Replacing residues in a nanobody against a Vibrio LysR family transcriptional regulator

Target sequence: MRKLVPLKSIYAFVAVAESGSMTEAAQILSVSHSAVSQAIKSLESQVYKPLFDRIGRQVQLNADGKKYYRKVAPALEQIVDAKEAL

Starting nanobody: EVQLVESGGGLVQTGGSLRLSCTASGSIKSFMRMGWYRQVPGTQYELVAGITGSGFIKYEDSVKGRFTISRDNAKNTLYLQMNSLKPEDTGMYYCAGGDVDEDSSSWGQGTQVTVSS

Backbone model:
Amino acid sequence: MRKLVPLKSIYAFVAVAESGSMTEAAQILSVSHSAVSQAIKSLESQVYKPLFDRIGRQVQLNADGKKYYRKVAPALEQIVDAKEAL
Amino acid sequence: EVQLVESGGGLVQTGGSLRLSCTASGSIKSFMRMGWYRQVPGTQYELVAGITGSGFIKYEDSVKGRFTISRDNAKNTLYLQMNSLKPEDTGMYYCAGGDVDEDSSSWGQGTQVTVSS
């Protein structure tokens, strides 16, 4: 059976990717900045690739991050929508 | 390449309402970010309201509680409902967005909003 990446780490990844900011993602998720940073580091260690570049104060997806986002963002949306459909 | 076309601007009195529409030539479902920007004469563009692919919404402080952003993925349309309009809201309003390739966000031509005293 394939090893699963924690869903919490994927949610943090999507929030950072879409906001472009660790701080804004932390606000969206109602957690600390360090919790977001740790979730991202954990995800990158599990996929064996960095997924973001830092450009000044901003964070943006690198090429691998874009590939990952294209797959996980729609999947996460379907998981969230499944709860709303009950 | 997705094209965006804004509509719904016009002249309105203080306290009035307008609804802006931004229709895309293709699917917006995969857009990572979309939003409404405005340029007041002599200033830089500022984000008025944004919505992300996962539905995270952000408003500029001066429009919170008065403006509402929404999207209809089936119609490939982004909306901005503007209530309780003030003269300070006067400006050219642009729709912008794109998929994960953020190098080339698409921008519309703009729609003028003018709020008279």
């Amino acid at each position: 059976m394939r090893k699963l990446v924690p869903l919490k780490s994927i949610y943090a990844f999507v929030a950072v990717a879409e906001s472009g900011s660790m701080t804004e993602a932390a606000q969206i998720l109602s957690v600390s900045h360090s919790a977001v940073s740790q979730a991202i580091k954990s995800l990158e260690s599990q996929v064996y690739k960095p997924l973001f570049d830092r450009i000044g104060r901003q964070v943006q997806l690198n090429a691998d991050g874009k590939k990952y986002y294209r797959k996980v963002a729609p999947a996460l949306e379907q998981i969230v929508d499944a709860k709303e459909a009950l | 390449e997705v094209q965006l076309v804004e509509s719904g601007g016009g002249l309105v009195q203080t306290g009035g309402s307008l609804r802006l529409s931004c229709t895309a030539s293709g699917s917006i479902k995969s857009f990572m970010r979309m939003g409404w920007y405005r340029q007041v004469p002599g200033t830089q563009y500022e984000l008025v309201a944004g919505i992300t692919g996962s539905g995270f919404i952000k408003y500029e402080d001066s429009v919170k509680g008065r403006f509402t952003i929404s999207r209809d993925n089936a119609k490939n349309t982004l909306y901005l409902q503007m209530n309780s309009l003030k003269p300070e809201d006067t400006g050219m309003y642009y729709c912008a967005g794109g998929d994960v390739d953020e190098d080339s966000s698409s921008w519309g031509q703009g729609t003028q909003v003018t709020v008279s005293s």

The site on this LysR family regulator was mostly helical. One stretch of the target presented Tyr11, Ala15, Glu18, Glu24 and Ile28, and another presented Lys66, Tyr69, Arg70 and Glu77, so acidic, basic and nonpolar groups were all on offer. All three binding loops of the nanobody reached it: CDR1 (positions 29, 32 and 33), CDR2 (52, 54, 56 and 58) and CDR3 (100 and 101). Numbering runs sequentially along each chain and follows no antibody scheme.

Nothing here was measured; every structure and outcome is a computed prediction. All replacements were in the nanobody, and each mutant was built on the running best and compared with it.

Mutant 1. Serine 54 went to arginine and phenylalanine 56 to tryptophan. Ser54 had hydrogen-bonded to the target's Glu18, and Phe56 had rested on its Tyr11, Ala15 and Ile28. The predicted verdict was stabilizing for binding, and this became the running best. Arg54 formed salt bridges with Glu18 and Glu77 and lay against Val14, while Trp56 added Val14 to the old ring's partners. The nanobody's Gly53 also gained a backbone hydrogen bond to Glu18. Charge pairing and broader nonpolar cover could each have helped.

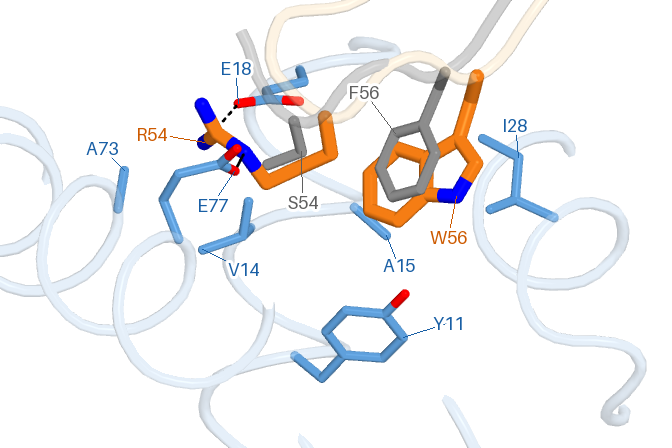
Serine 54 to arginine and phenylalanine 56 to tryptophan near the target's Tyr11, Val14, Glu18 and Glu77, with old side chains gray, new ones orange and target residues blue. These views use one predicted model apiece and draw its polar contacts as dashes; the text follows the consensus of the predictions, so the two can differ.

Mutant 2. Glycine 53 went to arginine, arginine 54 to leucine and valine 100 to glutamate. Gly53 had bonded to the target's Glu18 through its backbone, Arg54 had paired with Glu18 and Glu77, and Val100 had touched Lys66 and Tyr69. Taken together, the replacements appeared to favor binding in the model and were carried forward. Arg53 hydrogen-bonded to Tyr69 and touched Ala73, and Glu100 formed a salt bridge with Arg70. Leu54 gave up both salt bridges but kept the backbone bond to Glu18 and met Val14 and Leu76, suggesting that a nonpolar side chain suited this spot.

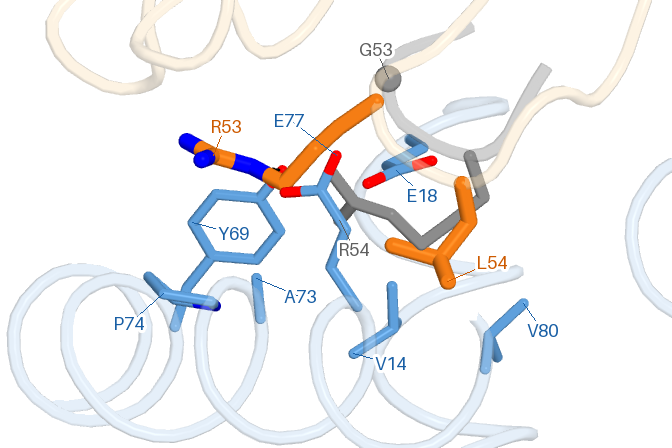
Glycine 53 to arginine and arginine 54 to leucine, with the target's Val14, Glu18, Tyr69 and Ala73.

Mutant 3. Threonine 52 went to proline and leucine 54 to glycine. Thr52 had hydrogen-bonded to the target's Glu18, and Leu54 had covered Val14, Glu18 and Leu76. This mutant was predicted to bind far less tightly than the running best. Pro52 still touched Glu18 but had no hydroxyl to offer, and Gly54 kept only its backbone bond. Lost polar and nonpolar contacts probably combined, and both residues could have disturbed the loop's shape.

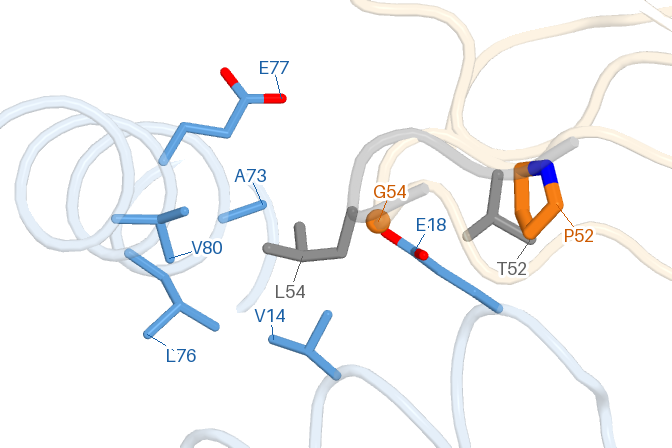
Threonine 52 to proline and leucine 54 to glycine, with the target's Val14, Glu18 and Leu76.

Mutant 4. Arginine 33 went to isoleucine, arginine 53 to glutamine and leucine 54 to aspartate. Arg33 had bonded to the target's backbone at Ala17 and Glu18, Arg53 had met Tyr69 and Ala73, and Leu54 had lain on Val14, Glu18 and Leu76. Binding-wise, the prediction was severely impaired. The mutant could not be placed reliably, so its contacts were unknown. Removing two positive charges and adding a negative one plausibly suited the acidic surroundings poorly.

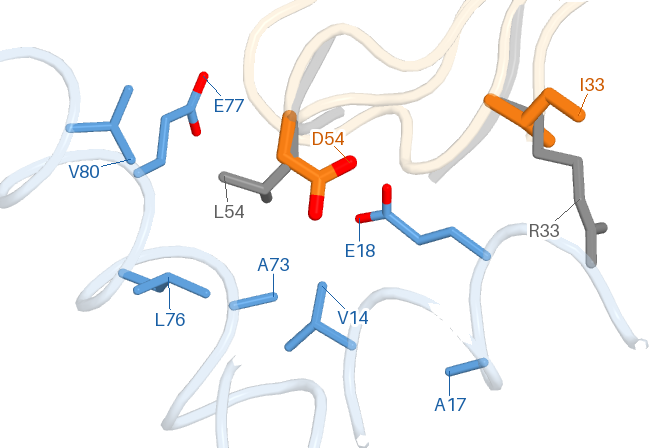
Arginine 33 to isoleucine and leucine 54 to aspartate, laid onto the earlier design's pose near the target's Val14, Ala17, Glu18 and Leu76.

Mutant 5. Arginine 33 went to valine, arginine 53 to histidine and glutamate 100 to serine. The arginines had hydrogen-bonded to the target's Ala17 and Glu18 backbone and to Tyr69, respectively, and Glu100 had paired with Arg70. Against the target, the modelled mutant performed far worse than the running best. No dependable binding arrangement emerged. The shorter side chains may have missed polar partners from all three loops at once.

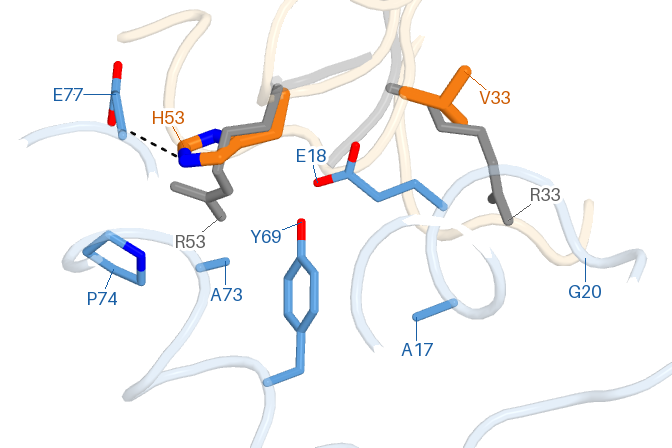
Arginine 33 to valine and arginine 53 to histidine, with the target's Ala17, Glu18 and Tyr69.

Mutant 6. Lysine 29 went to glutamine, threonine 52 to asparagine and aspartate 101 to glycine. Lys29 had only grazed the target's Glu77, Thr52 had bonded to Glu18, and Asp101 had formed a salt bridge with Arg70. The set was predicted to be highly unfavorable for binding. Its placement was too uncertain to read contacts from. Glycine could not replace the salt bridge, though the other replacements may have mattered as much.

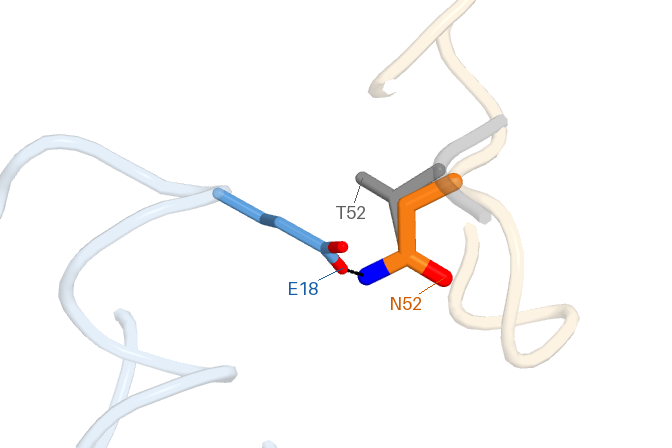
Threonine 52 to asparagine beside the target's Glu18.

Mutant 7. Arginine 33 went to asparagine, arginine 53 to leucine and lysine 58 to glycine. Arg33 had held the target's backbone at Ala17 and Glu18, Arg53 had reached Tyr69 and Ala73, and Lys58 had paired with Glu24. The computed verdict was strongly destabilizing for binding. Again there was no trustworthy model of the complex. Losing three basic side chains against a glutamate-rich surface was a likely cause.

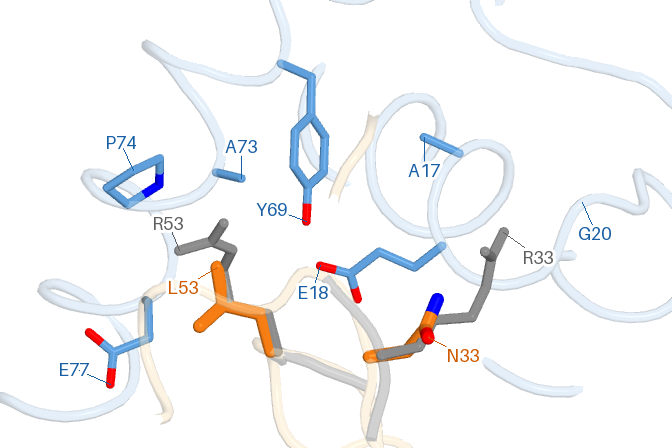
Arginine 33 to asparagine and arginine 53 to leucine, with the target's Ala17, Glu18, Tyr69 and Ala73.

Mutant 8. Threonine 52 went to phenylalanine, leucine 54 to glutamate and glutamate 100 to phenylalanine. Thr52 and Leu54 had both engaged the target's Glu18, and Glu100 had paired with Arg70. As a group, these appeared to disfavor binding heavily in the model. Phe52 spread onto Ser19 and Ile28 and Phe100 reached Leu61, but the former hydrogen bond and salt bridge vanished, as did the bond from the nanobody's Arg33 to Ala17. Glu54 sat close to Glu18, where repulsion seemed likely. Extra packing did not compensate.

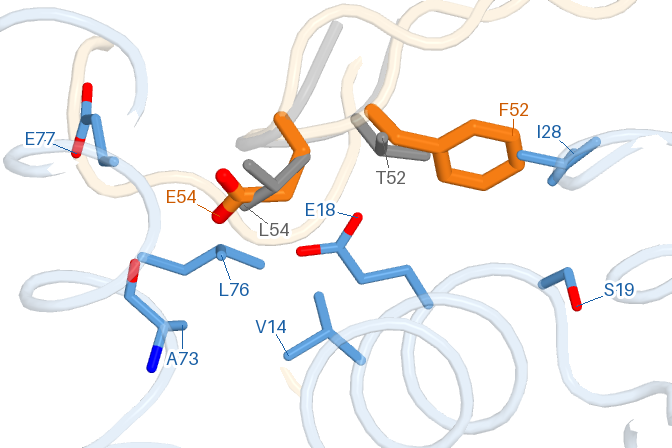
Threonine 52 to phenylalanine and leucine 54 to glutamate, with the target's Val14, Glu18, Ser19 and Ile28.

Mutant 9. Arginine 53 went to tyrosine and leucine 54 to isoleucine. Arg53 had touched the target's Tyr69 and Ala73, and Leu54 its Val14, Glu18 and Leu76. This mutant was expected to bind about as tightly as the running best, which stayed in place. Tyr53 lay along Ala73, Pro74 and Glu77 and hydrogen-bonded to the last, while Ile54 kept leucine's partners and added Glu77. One hydrogen bond had apparently stood in for another, with the nonpolar patch still covered.

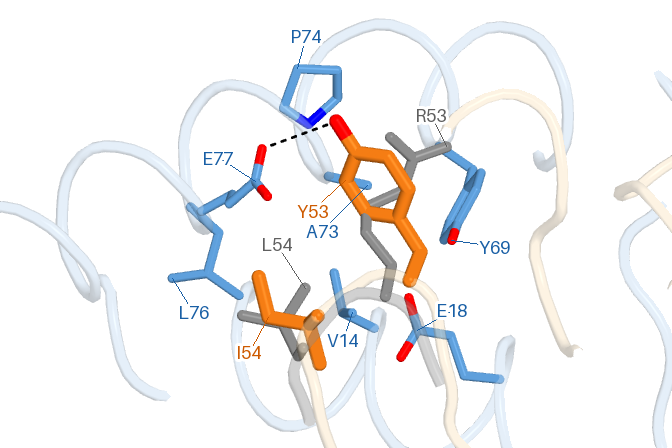
Arginine 53 to tyrosine and leucine 54 to isoleucine, with the target's Val14, Ala73, Pro74, Leu76 and Glu77.

Mutant 10. Glutamate 100 went to phenylalanine and aspartate 101 to arginine. Both acids had formed salt bridges with the target's Arg70. Binding-wise, the mutant was predicted to be impaired. Phe100 touched Tyr69 and Arg70 but not Lys66, and Arg101 put a positive charge beside Arg70, probably turning attraction into repulsion. In CDR2, Arg53 gained a backbone bond to Glu18 but left Ala73, and Leu54 lost its packing against Glu18.

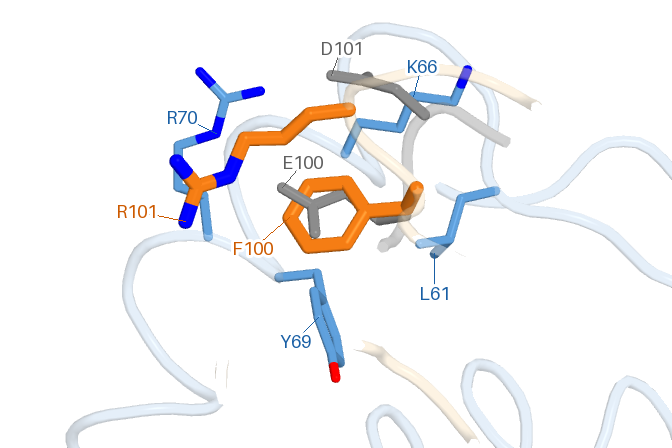
Glutamate 100 to phenylalanine and aspartate 101 to arginine, with the target's Lys66, Tyr69 and Arg70.

Mutant 11. Arginine 53 went to glycine and glutamate 100 to leucine. Arg53 had met the target's Tyr69 and Ala73, and Glu100 its Lys66, Tyr69 and Arg70. In the prediction, this mutant performed far worse than the running best. Gly53 made only a backbone bond to Glu18, and the neighboring Leu54 stopped packing against that residue. Leu100 touched Tyr69 and Arg70 and made a backbone bond to Lys66, but had no salt bridge. Stripping the side chain from position 53 may have been costly, though its share could not be separated.

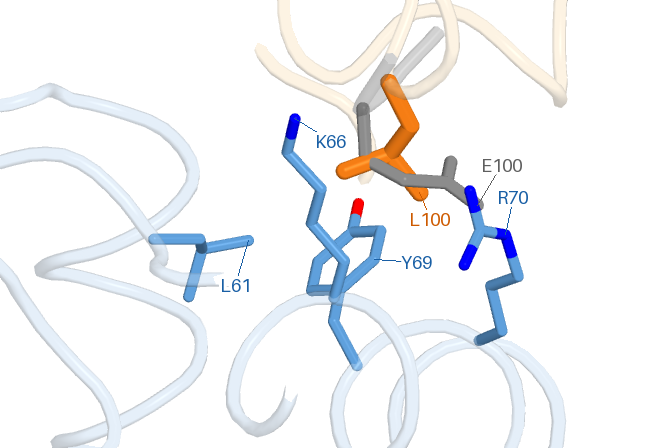
Glutamate 100 to leucine among the target's Leu61, Lys66, Tyr69 and Arg70.

Mutant 12. Glycine 98 went to lysine, aspartate 99 to leucine and glutamate 100 to valine. The first two had made no lasting contact with the target, while Glu100 had touched Lys66 and Tyr69 and paired with Arg70. The set was computed to be favorable for binding and became the running best. Lys98 and Leu99 likewise had no regular partner, and Val100 touched just Lys66 and Tyr69. Elsewhere in the nanobody, Arg53 gained a backbone bond to Glu18, Arg33 lost its bond to Ala17, and Leu54 lost its packing against Glu18. These contacts did not explain the gain; a change in loop shape or overall charge was possible.

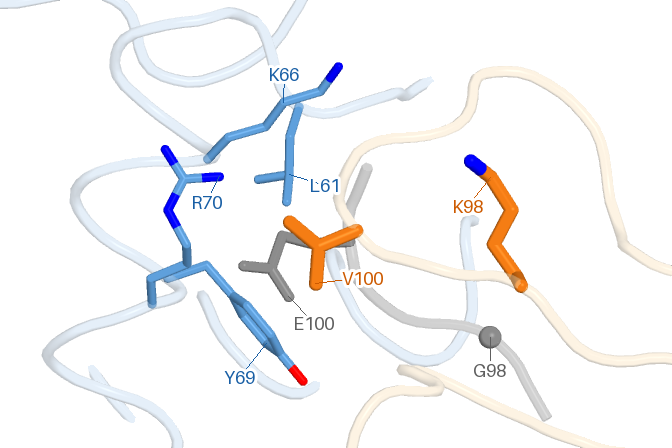
Glycine 98 to lysine and glutamate 100 to valine, with the target's Lys66, Tyr69 and Arg70.

Mutant 13. Methionine 32 went to histidine and arginine 53 to tryptophan. Met32 had nestled among the target's Ala17, Glu18, Leu61 and Tyr69. Arg53 by now paired with Glu77, touched Pro74, and hydrogen-bonded to Glu18 and the Ala73 backbone. The predicted verdict was sharply destabilizing for binding. His32 retained only Tyr69, and Trp53 lay on Ala73, Pro74 and Glu77 without polar bonds. Poorer filling at 32 and lost bonding at 53 probably both contributed.

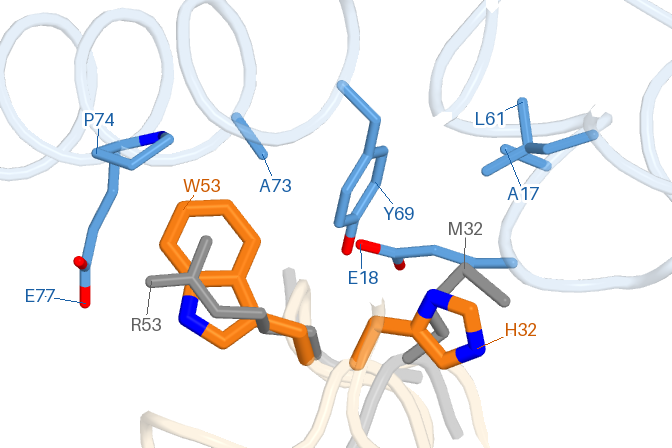
Methionine 32 to histidine and arginine 53 to tryptophan, with the target's Ala17, Leu61, Tyr69 and Glu77.

Mutant 14. Methionine 32 and threonine 52 each went to phenylalanine, and arginine 53 to glycine. Met32 had touched the target's Ala17, Glu18, Leu61 and Tyr69, Thr52 had leaned on Glu18, and Arg53 had engaged Glu18, Ala73, Pro74 and Glu77. Together, the replacements appeared to disfavor predicted binding greatly. Phe32 kept methionine's partners and Phe52 added Ser19 and Ile28, but Gly53 held only the backbone bond to Glu18. Losing arginine's reach was a plausible cause, as was crowding by the new rings.

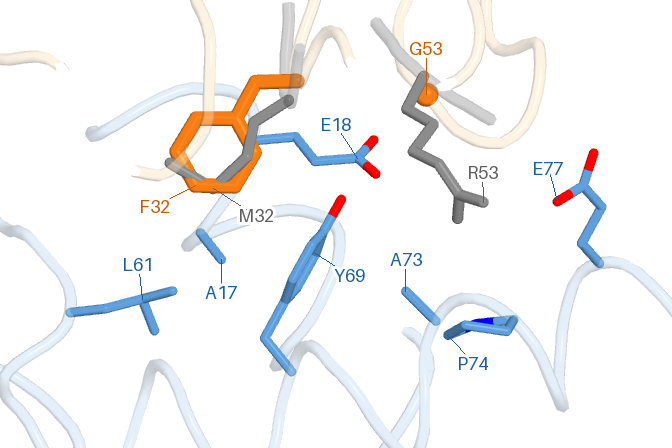
Methionine 32 to phenylalanine and arginine 53 to glycine, with the target's Glu18, Leu61, Tyr69 and Glu77.

Mutant 15. Arginine 53 went to tryptophan, leucine 54 to glutamate and aspartate 101 to asparagine. Arg53 had paired with the target's Glu77, Leu54 had touched Tyr11, Leu76 and Glu77, and Asp101 had paired with Arg70. This mutant was expected to bind much less tightly than the running best. Trp53 offered only packing, Asn101 reduced a salt bridge to a hydrogen bond, and Glu54 again sat near Glu18. Each change seemed to weaken the match of charges.

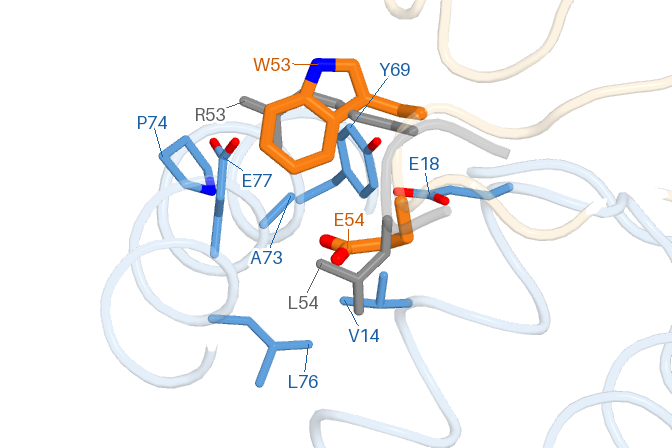
Arginine 53 to tryptophan and leucine 54 to glutamate, with the target's Val14, Glu18, Pro74 and Glu77.

Mutant 16. Arginine 33 went to leucine, arginine 53 to lysine and tryptophan 56 to valine. Arg33 had bonded to the target's Glu18 backbone, Arg53 had engaged Glu18, Ala73, Pro74 and Glu77, and Trp56 had covered Tyr11, Ala15 and Ile28. Binding-wise, the modelled mutant was badly impaired. Leu33 and Lys53 only brushed the target, Val56 reached Ile28 alone, and the nanobody's Lys29 lost its salt bridge with Glu77. The interface seemed to loosen throughout, despite the positive charge kept at 53.

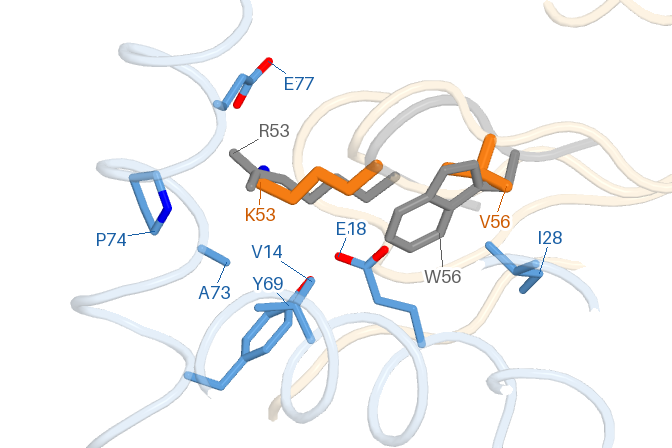
Arginine 53 to lysine and tryptophan 56 to valine, with the target's Glu18, Ile28, Tyr69 and Glu77.

The overall best was mutant 12, predicted to bind far better than the starting nanobody and with a confidently modelled interface. It differed from the start by Arg53, Leu54, Trp56, Lys98 and Leu99.

Final nanobody: EVQLVESGGGLVQTGGSLRLSCTASGSIKSFMRMGWYRQVPGTQYELVAGITRLGWIKYEDSVKGRFTISRDNAKNTLYLQMNSLKPEDTGMYYCAGKLVDEDSSSWGQGTQVTVSS

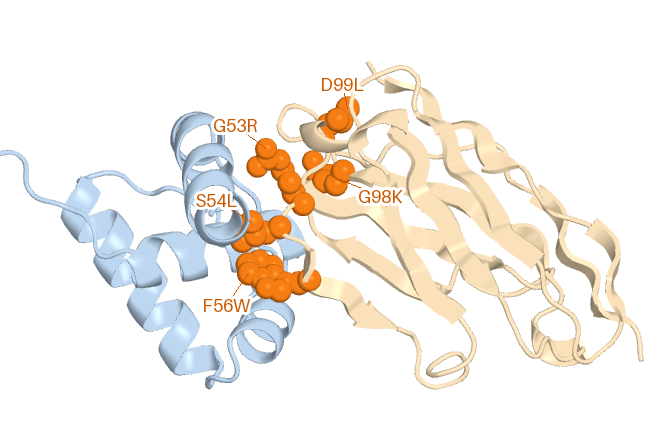
The whole final complex, with the target pale blue, the nanobody pale orange and side chains that differ from the start as orange spheres.

Because replacements always came in groups, the preferences at single positions were inferences. The predictions favored a nanobody that surrounded the target's Glu18 with Arg33, a small Thr52 and the CDR2 backbone. They favored a long side chain able to hydrogen-bond at 53, with arginine retained and tyrosine comparable when paired with Ile54. Nonpolar residues carried the packing: methionine at 32 by the target's Leu61 and Tyr69, leucine or isoleucine at 54 by its Leu76, and a large aromatic at 56 over its Tyr11, Ala15 and Ile28. Opposite charges completed the interface, with the nanobody's Lys29, Lys58 and Asp101 facing the target's Glu77, Glu24 and Arg70. Position 100 accepted valine or glutamate, and Lys98 and Leu99 had no evident contact role. The predictions disfavored mutants that put an acid or glycine at 54, placed a positive charge at 101, replaced Arg33 or Thr52, or gave up the polar bonds at 53 for bulk alone.